# A minibinder on a CarD-like/TRCF domain

The surface our binder covers has two sides. On one, strands and loops present a mix of hydrophobic and charged side chains; on the other, a helix offers a row of greasy and polar groups. It belongs to a CarD-like/TRCF RNAP-interacting domain-containing protein from Amedibacterium intestinale.

Here is the target: MPEVGDIVLYRLVVSEFYGIEKEKKNSFCKIRSLEGDGCEFKVPYENVSIHMRTIPNTNELEELLNSLKEMHLYQITRTAVDKICRPVINSFDMEEWMHLLLSLFADKKRAGREKRKFSQKEAMYYHILMQRFISIFSYVLKKDNMQIEKMLLDKLEAAT

And here is the starting binder, 67 residues long: SKKFKKKMKEILELVEKGKYAEAKIEVIDLFLESSDDDENLYYAKILFYLLNGDYEKAKKFIKEIIE

Structure prediction before any mutation:
Amino acid sequence: MPEVGDIVLYRLVVSEFYGIEKEKKNSFCKIRSLEGDGCEFKVPYENVSIHMRTIPNTNELEELLNSLKEMHLYQITRTAVDKICRPVINSFDMEEWMHLLLSLFADKKRAGREKRKFSQKEAMYYHILMQRFISIFSYVLKKDNMQIEKMLLDKLEAAT
Amino acid sequence: SKKFKKKMKEILELVEKGKYAEAKIEVIDLFLESSDDDENLYYAKILFYLLNGDYEKAKKFIKEIIE
Repeated sequence: MPEVGDIVLYRLVVSEFYGIEKEKKNSFCKIRSLEGDGCEFKVPYENVSIHMRTIPNTNELEELLNSLKEMHLYQITRTAVDKICRPVINSFDMEEWMHLLLSLFADKKRAGREKRKFSQKEAMYYHILMQRFISIFSYVLKKDNMQIEKMLLDKLEAAT
Repeated sequence: SKKFKKKMKEILELVEKGKYAEAKIEVIDLFLESSDDDENLYYAKILFYLLNGDYEKAKKFIKEIIE
């Protein structure tokens, strides 16, 4: 349950849940983007957990990375790309995100070995997930995006 | 491509207001609504990385268009 003071993912933007505002009978969460643009959002308090999730801590991120070696890669056929990827992209399940990212990474490597194109759709799903993790890890670990991207790529390579 | 133009107008308005995080969200929506053969995917990729400040990847995708 997100609480005031938490760092959250709101619509996949790393943000600060900084207050609650009451308007008549309704309460709203006050959210501020931490991505440097100053965007602010007002989100209904009643169902807060369906709109955002609290950012994991360092230990949770380490556990997520350690789980890579136990993940069973699934194959993503070109005709099933949207069917498989769209529900994952639209969820708040970081284990599902990481599982999909690993599977896409493996398929990207396989496509290179087979001299076939990694489709534009597959590539974009990969880029979205990679950028999401870069943002989350960079914030939590206090490292720049290039350092995080290198770390993530190394972990993905080791697990495939 | 009326849906594409509507989305691009929304993205432009957000960028003009300096709301780059929100614009990035709309670019992801643009991608999710596009088919695999849609030229909109080229624009979505480029915009996505520009809004993330990754100009090297944005340049790479632009070069892929002009070959």

The binder's second helix reaches from the target's Val13, Glu35 and Cys39 across to its Tyr125 and Ile128. The binder's third helix follows the target helix from Gln120 to Gln131.

All the structures and changes in binding we discuss come from computation, with nothing measured. Each variant carries replacements in the binder and is compared with the reference, the leading design at that moment. We begin with the starting binder in that role.

## 1. Positions 31 and 35

Methionine in place of Phe31, with aspartate in place of Ser35, is predicted to destabilize the complex greatly. The original ring rests against the target's Lys121, Met124, Tyr125 and Ile128, while the serine only grazes Lys121. The variant cannot be placed reliably, so we can only suspect that a flexible chain substitutes poorly for the ring.

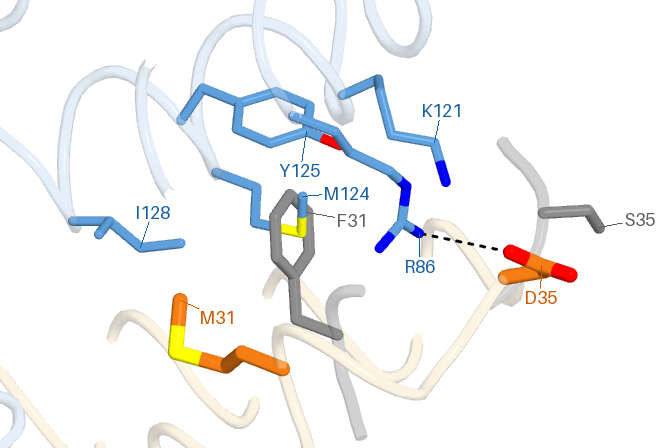
Methionine in place of Phe31 and aspartate in place of Ser35, with old side chains gray, new ones orange, and target residues including Lys121 and Tyr125 blue. Each close-up shows one of several predicted models, with close polar atoms joined by dashes; the description keeps to bonds found in a majority of the models.

## 2. Positions 45 and 48

Arginine in place of Lys45 and proline in place of Phe48 are together predicted to be harmful. Lys45 lies on the target's Met124, and Phe48 spans its Met124, His127, Ile128 and Gln131. No dependable binding arrangement emerges. Proline is the likelier cause, since it removes the ring and interrupts helical hydrogen bonding.

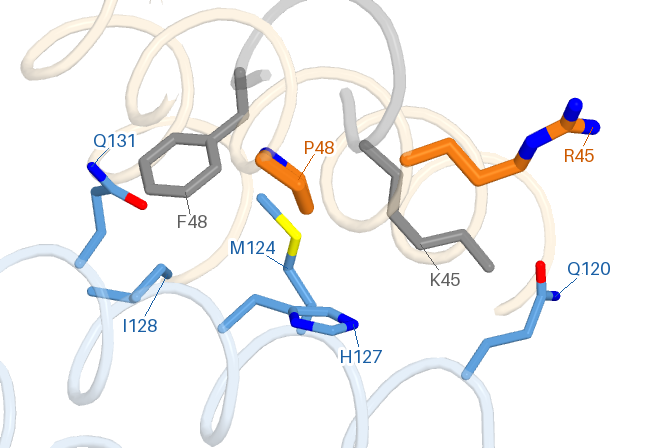
Proline in place of Phe48 and arginine in place of Lys45, overlaid on the reference pose near target Met124, His127 and Ile128.

## 3. Positions 31 and 36

With leucine in place of Phe31 and serine in place of Asp36, the variant is predicted to destabilize the complex severely. Both original residues touch the target's Lys121, and the new arrangement is uncertain. Leucine is hydrophobic but lacks a broad, flat face; removing an acid near a lysine may also matter.

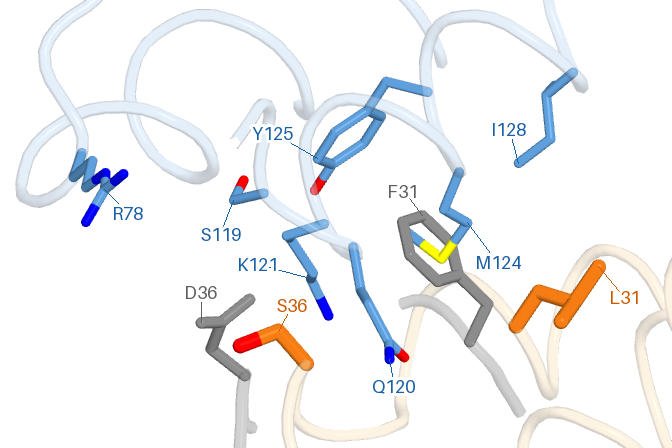
Leucine in place of Phe31 and serine in place of Asp36, near target Lys121, Met124 and Tyr125.

## 4. Positions 21 and 49

Serine in place of Ala21, with lysine in place of Tyr49, is predicted to stabilize the complex greatly. Serine keeps alanine's fit against the target's Val13 and Cys39 and its backbone hydrogen bond to Asp37, then adds another bond to that aspartate. Lysine still touches the target's His127, though without tyrosine's hydrogen bond, and the binder's backbone bonds to Lys121 disappear.

A small hydroxyl beside an acidic loop is an appealing explanation, but the replacements are not tested separately. Both carry forward in the new reference.

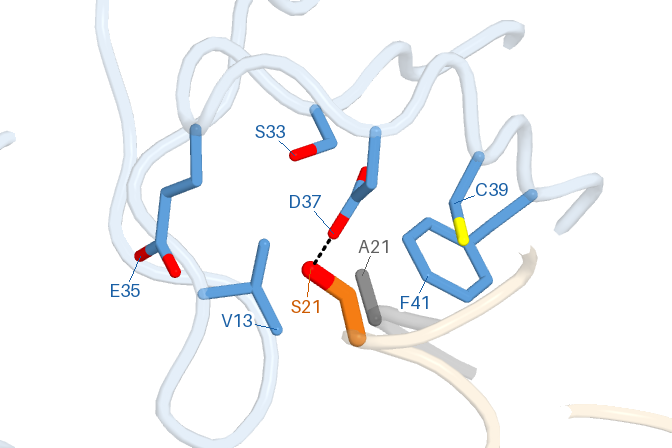
Serine in place of Ala21, among target Val13, Glu35, Asp37 and Cys39.

## 5. Positions 24 and 25

Phenylalanine in place of Lys24, plus serine in place of Ile25, is predicted to be very harmful. The lysine forms a salt bridge with the target's Glu35, and the isoleucine nestles among its Tyr10, Arg11, Val13 and Phe41. The variant has no trustworthy placement, plausibly because it surrenders both a charge pair and hydrophobic bulk.

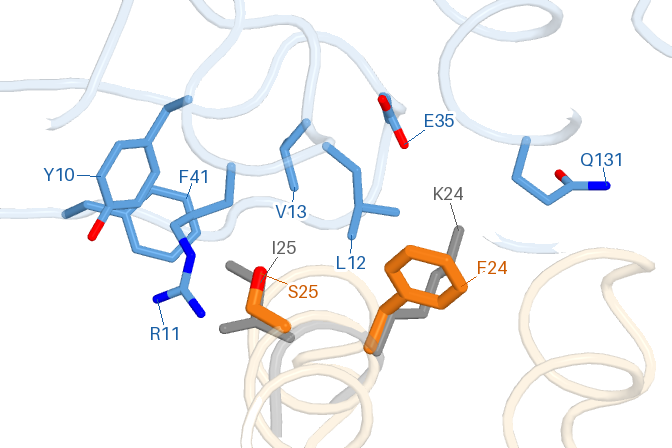
Serine in place of Ile25 and phenylalanine in place of Lys24, overlaid on the reference pose by target Val13, Glu35 and Phe41.

## 6. Positions 28 and 33

Leucine in place of Ile28 and serine in place of Glu33 are predicted to be harmless, with binding about unchanged. Leucine touches the target's Leu12 and Ile128 just as its isomer does, and neither residue at position 33 engages the target consistently. We keep the reference.

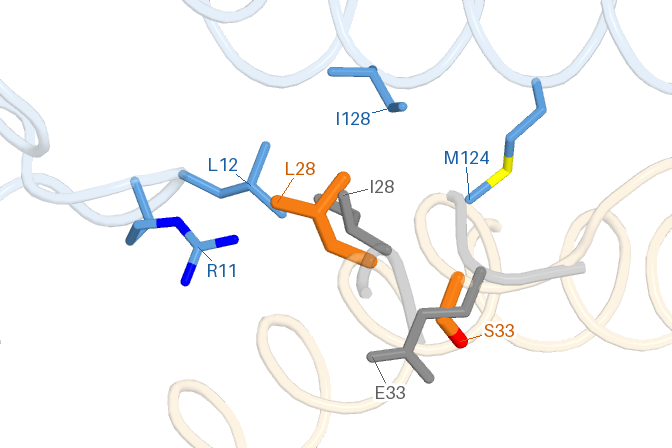
Leucine in place of Ile28 and serine in place of Glu33, with target Leu12 and Ile128.

## 7. Positions 32 and 52

Putting arginine in place of Leu32 and aspartate in place of Asn52 is predicted to destabilize the complex sharply. Leu32 leans on the target's Arg86 and makes a backbone hydrogen bond to it, while Asn52 meets the target's Gln131. With the variant's position unresolved, repulsion between the arginines is only a reasonable guess.

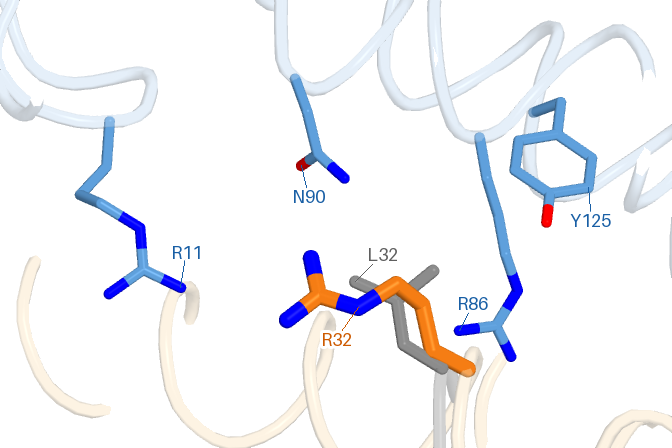
Arginine in place of Leu32, overlaid on the reference pose near target Arg86 and Tyr125.

## 8. Positions 42, 48 and 52

Now we have tryptophan in place of Tyr42, tyrosine in place of Phe48 and serine in place of Asn52, a combination predicted to be very harmful. Tryptophan stays against the target's Gln120, and serine hydrogen-bonds to its Gln131. Tyr48 retains the contacts along the target helix but loses Leu12. Its hydroxyl may suit that greasy spot poorly, though these modest shifts hardly explain so large an effect.

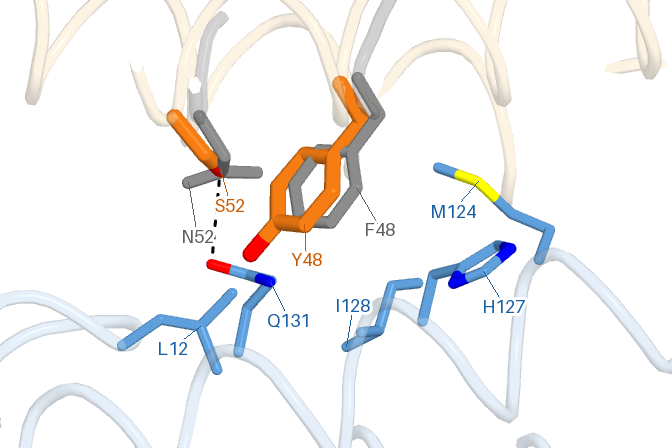
Tyrosine in place of Phe48 and serine in place of Asn52, beside target Leu12, His127 and Gln131.

## 9. Positions 27 and 31

Leucine in place of Val27, alongside alanine in place of Phe31, is predicted to destabilize the complex greatly. Position 27 loses its faint contact with the target's Met124. Alanine reaches Met124 but gives up Lys121, Tyr125 and Ile128. Every variant lacking Phe31 fares badly, which suggests the ring matters, although each carries another replacement.

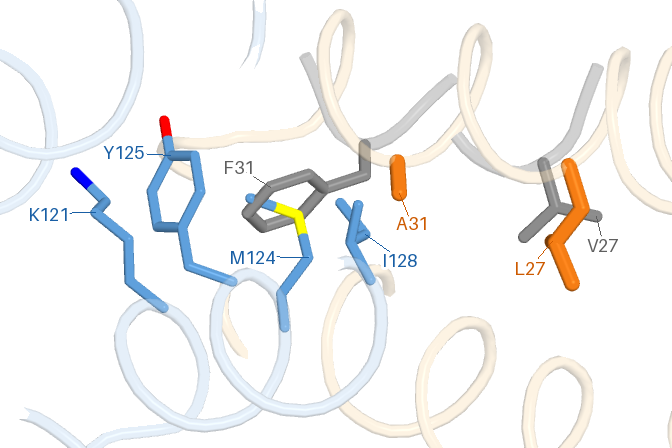
Alanine in place of Phe31 and leucine in place of Val27, facing target Lys121, Met124, Tyr125 and Ile128.

## 10. Positions 19, 28 and 48

A variant with arginine in place of Lys19, threonine in place of Ile28 and tyrosine in place of Phe48 is predicted to be harmful. Arginine preserves the contact with the target's Cys39. Threonine loses the target's Ile128, and tyrosine loses its Leu12, Ile128 and Gln131. Hydroxyls seem a poor match for this hydrophobic patch.

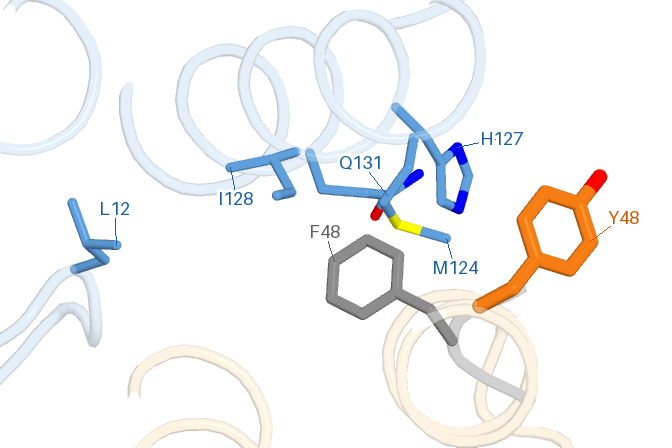
Tyrosine in place of Phe48, with target Leu12, Met124, His127, Ile128 and Gln131.

## 11. Positions 19, 33 and 41

Glutamate in place of Lys19, valine in place of Glu33 and phenylalanine in place of Leu41 are jointly predicted to be highly harmful. In the reference, Lys19 touches the target's Cys39, Leu41 touches its Lys121, and Glu33 has no regular partner. Without a credible structure for the variant, we cannot tell whether charge reversal near the acidic loop, added bulk or something else is responsible.

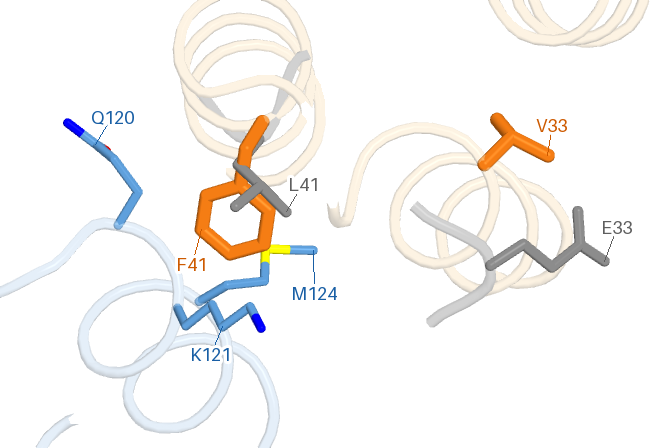
Phenylalanine in place of Leu41 and valine in place of Glu33, overlaid on the reference pose near target Gln120 and Lys121.

## 12. Positions 28 and 41

Asparagine in place of Ile28, with isoleucine in place of Leu41, is predicted to destabilize the complex strongly. Like threonine, asparagine keeps the target's Leu12 but loses its Ile128. Residue 41 moves from the target's Lys121 to Gln120, and the binder's Phe31 also leaves Lys121. A new salt bridge from binder Asp37 to that lysine apparently cannot compensate.

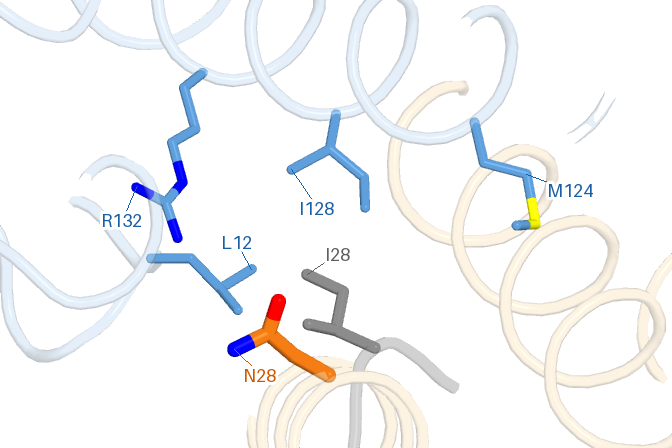
Asparagine in place of Ile28, near target Leu12 and Ile128.

## 13. Positions 22 and 66

Lysine in place of Glu22 and valine in place of Ile66 are predicted to be helpful. Where glutamate only brushes the target's Cys39 and Phe41, lysine lies along them and hydrogen-bonds to the backbone of Glu40. The binder's Lys19 also gains a bond to the backbone of target Gly38.

A long, positive side chain should suit this acidic neighborhood. Position 66 has no lasting target contact, so lysine is the likelier contributor. This variant becomes the reference.

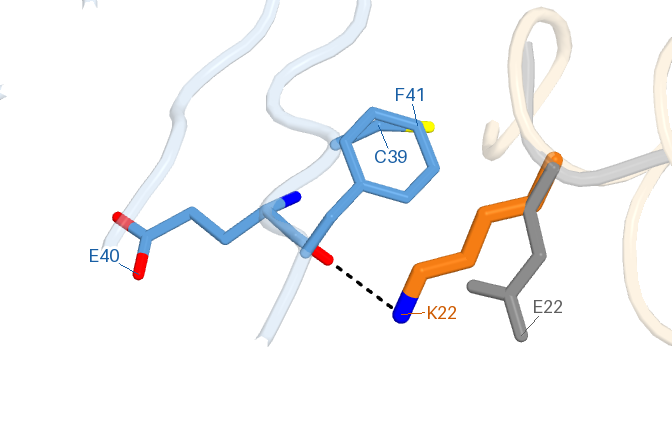
Lysine in place of Glu22, beside target Cys39, Glu40 and Phe41.

## 14. Positions 24, 38 and 45

Together, arginine in place of Lys24, glutamate in place of Asp38 and leucine in place of Lys45 are predicted to stabilize the complex. Arginine maintains the salt bridge to the target's Glu35, to which the binder's Ser21 now also hydrogen-bonds. Glu38 just reaches the target's Gln120.

Leucine gives up lysine's hydrogen bond to Gln120 but still rests against it, and extends onto the target's Ala123 and Met124. That hydrophobic coverage may contribute, though we cannot divide the credit. All three replacements enter the reference.

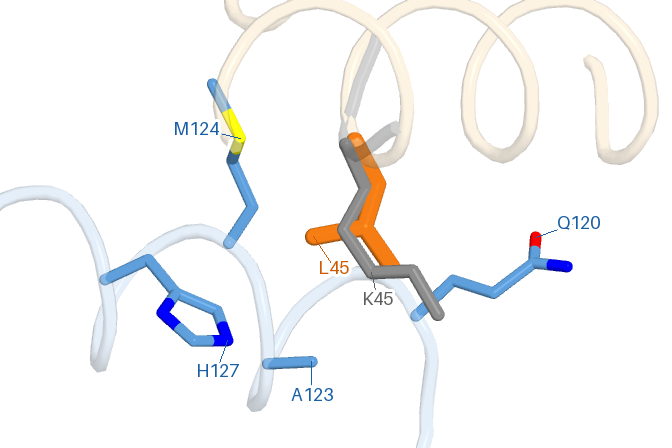
Leucine in place of Lys45, with target Gln120, Ala123 and Met124.

## 15. Positions 29 and 45

Phenylalanine in place of Asp29, with methionine in place of Leu45, is predicted to be very harmful. The salt bridge to the target's Arg11 becomes a simple packing contact, and methionine misses the target's Ala123. The binder shifts, with its Ser21 losing target Val13 and Ser33. The charge pair may help hold it in register.

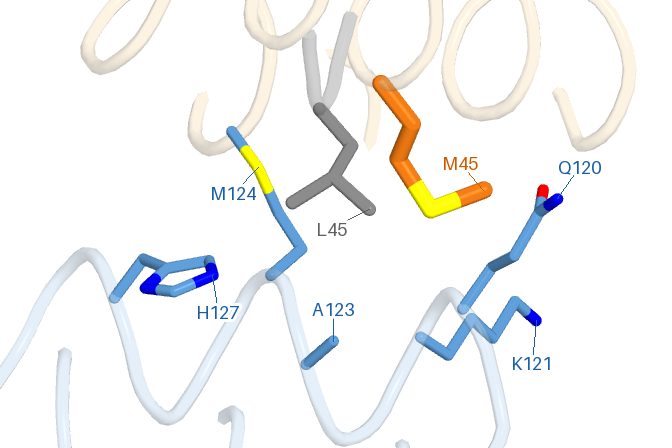
Methionine in place of Leu45, near target Gln120, Ala123 and Met124.

## 16. Positions 9, 35 and 44

Arginine in place of Lys9, glycine in place of Ser35 and leucine in place of Ala44 are predicted to destabilize the complex substantially. Position 9 stays clear of the target, while glycine loses serine's backbone hydrogen bond to target Lys121. Leu44 takes over the target's Ala123 and Met124 from the binder's Leu45, and the binder repositions. We may be seeing neighbors compete for the same space.

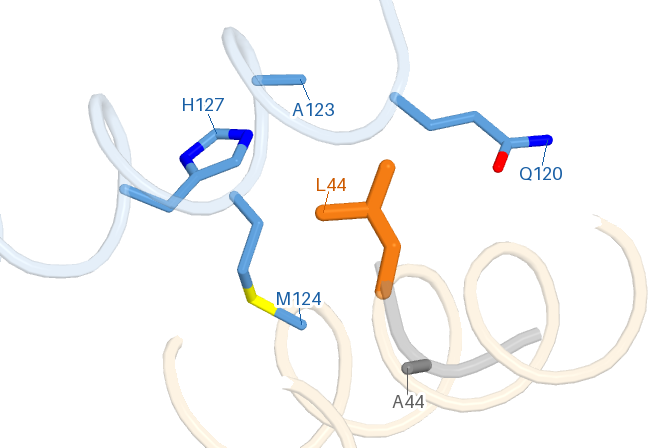
Leucine in place of Ala44, by target Ala123 and Met124.

## 17. Positions 28 and 43

With valine in place of Ile28 and histidine in place of Tyr43, the change is predicted to be harmless, neither a clear gain nor a loss. Valine lets go of the target's Leu12 but holds its Ile128, the contact that threonine and asparagine lose. Position 43 has no consistent partner either way. The reference stands.

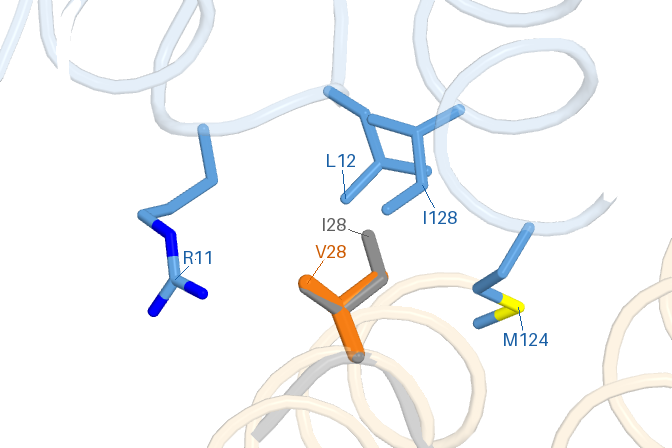
Valine in place of Ile28, with target Leu12 and Ile128.

## 18. Positions 22, 25 and 45

Tyrosine in place of Lys22, tryptophan in place of Ile25 and tryptophan in place of Leu45 are predicted to be severely harmful. Tyrosine reproduces lysine's contacts. Trp25, however, keeps only the target's Arg11, losing Tyr10, Val13 and Phe41. Trp45 exchanges the target's Gln120 for His127, which the binder's Lys49 releases. The large rings probably fit less well than the compact chains they replace.

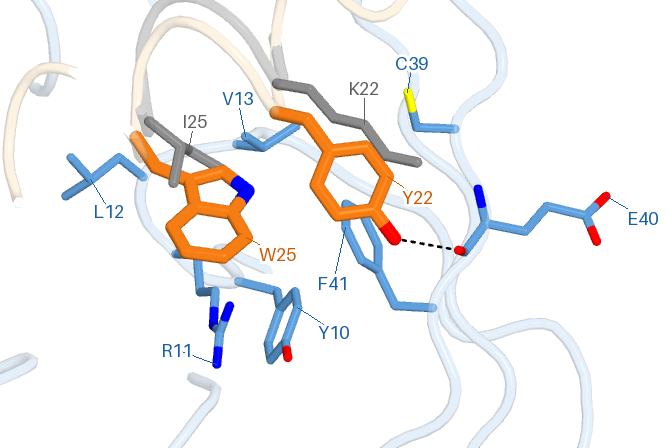
Tryptophan in place of Ile25 and tyrosine in place of Lys22, near target Arg11, Val13, Cys39 and Phe41.

## What this target wants

The best design overall is variant 14, which has a confidently modelled interface and is predicted to bind far better than the start. It carries Ser21, Lys22, Arg24, Glu38, Leu45, Lys49 and Val66.

Its sequence is: SKKFKKKMKEILELVEKGKYSKARIEVIDLFLESSDDEENLYYALILFKLLNGDYEKAKKFIKEIVE

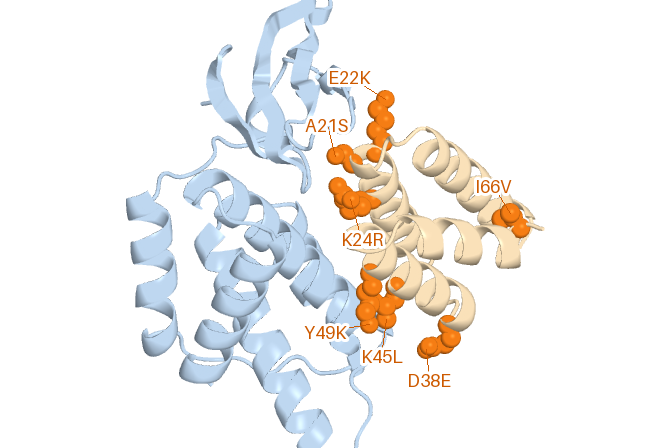
The final complex, with the target pale blue, the binder pale orange, and side chains that differ from the start as orange spheres.

Because replacements come in groups, preferences at single positions remain inferences. In the middle of the interface, the predictions favor phenylalanine at binder positions 31 and 48, against the target helix around Met124. They favor isoleucine at 25, over the target's Val13 and Phe41, and leucine at 45, over its Ala123 and Met124. Position 28 accepts isoleucine, leucine or valine, each reaching target Ile128.

At the edge, they favor polar partners: a small hydroxyl at binder position 21 for target Asp37, lysine at 22 for the backbone of target Glu40, a positive charge at 24 for target Glu35, and an acid at 29 for target Arg11.

They argue against polar groups at binder positions 28 and 48, proline at 48, losing the ring at 31, extra bulk at 25, 44 or 45, and a positive charge at 32, facing the target's Arg86.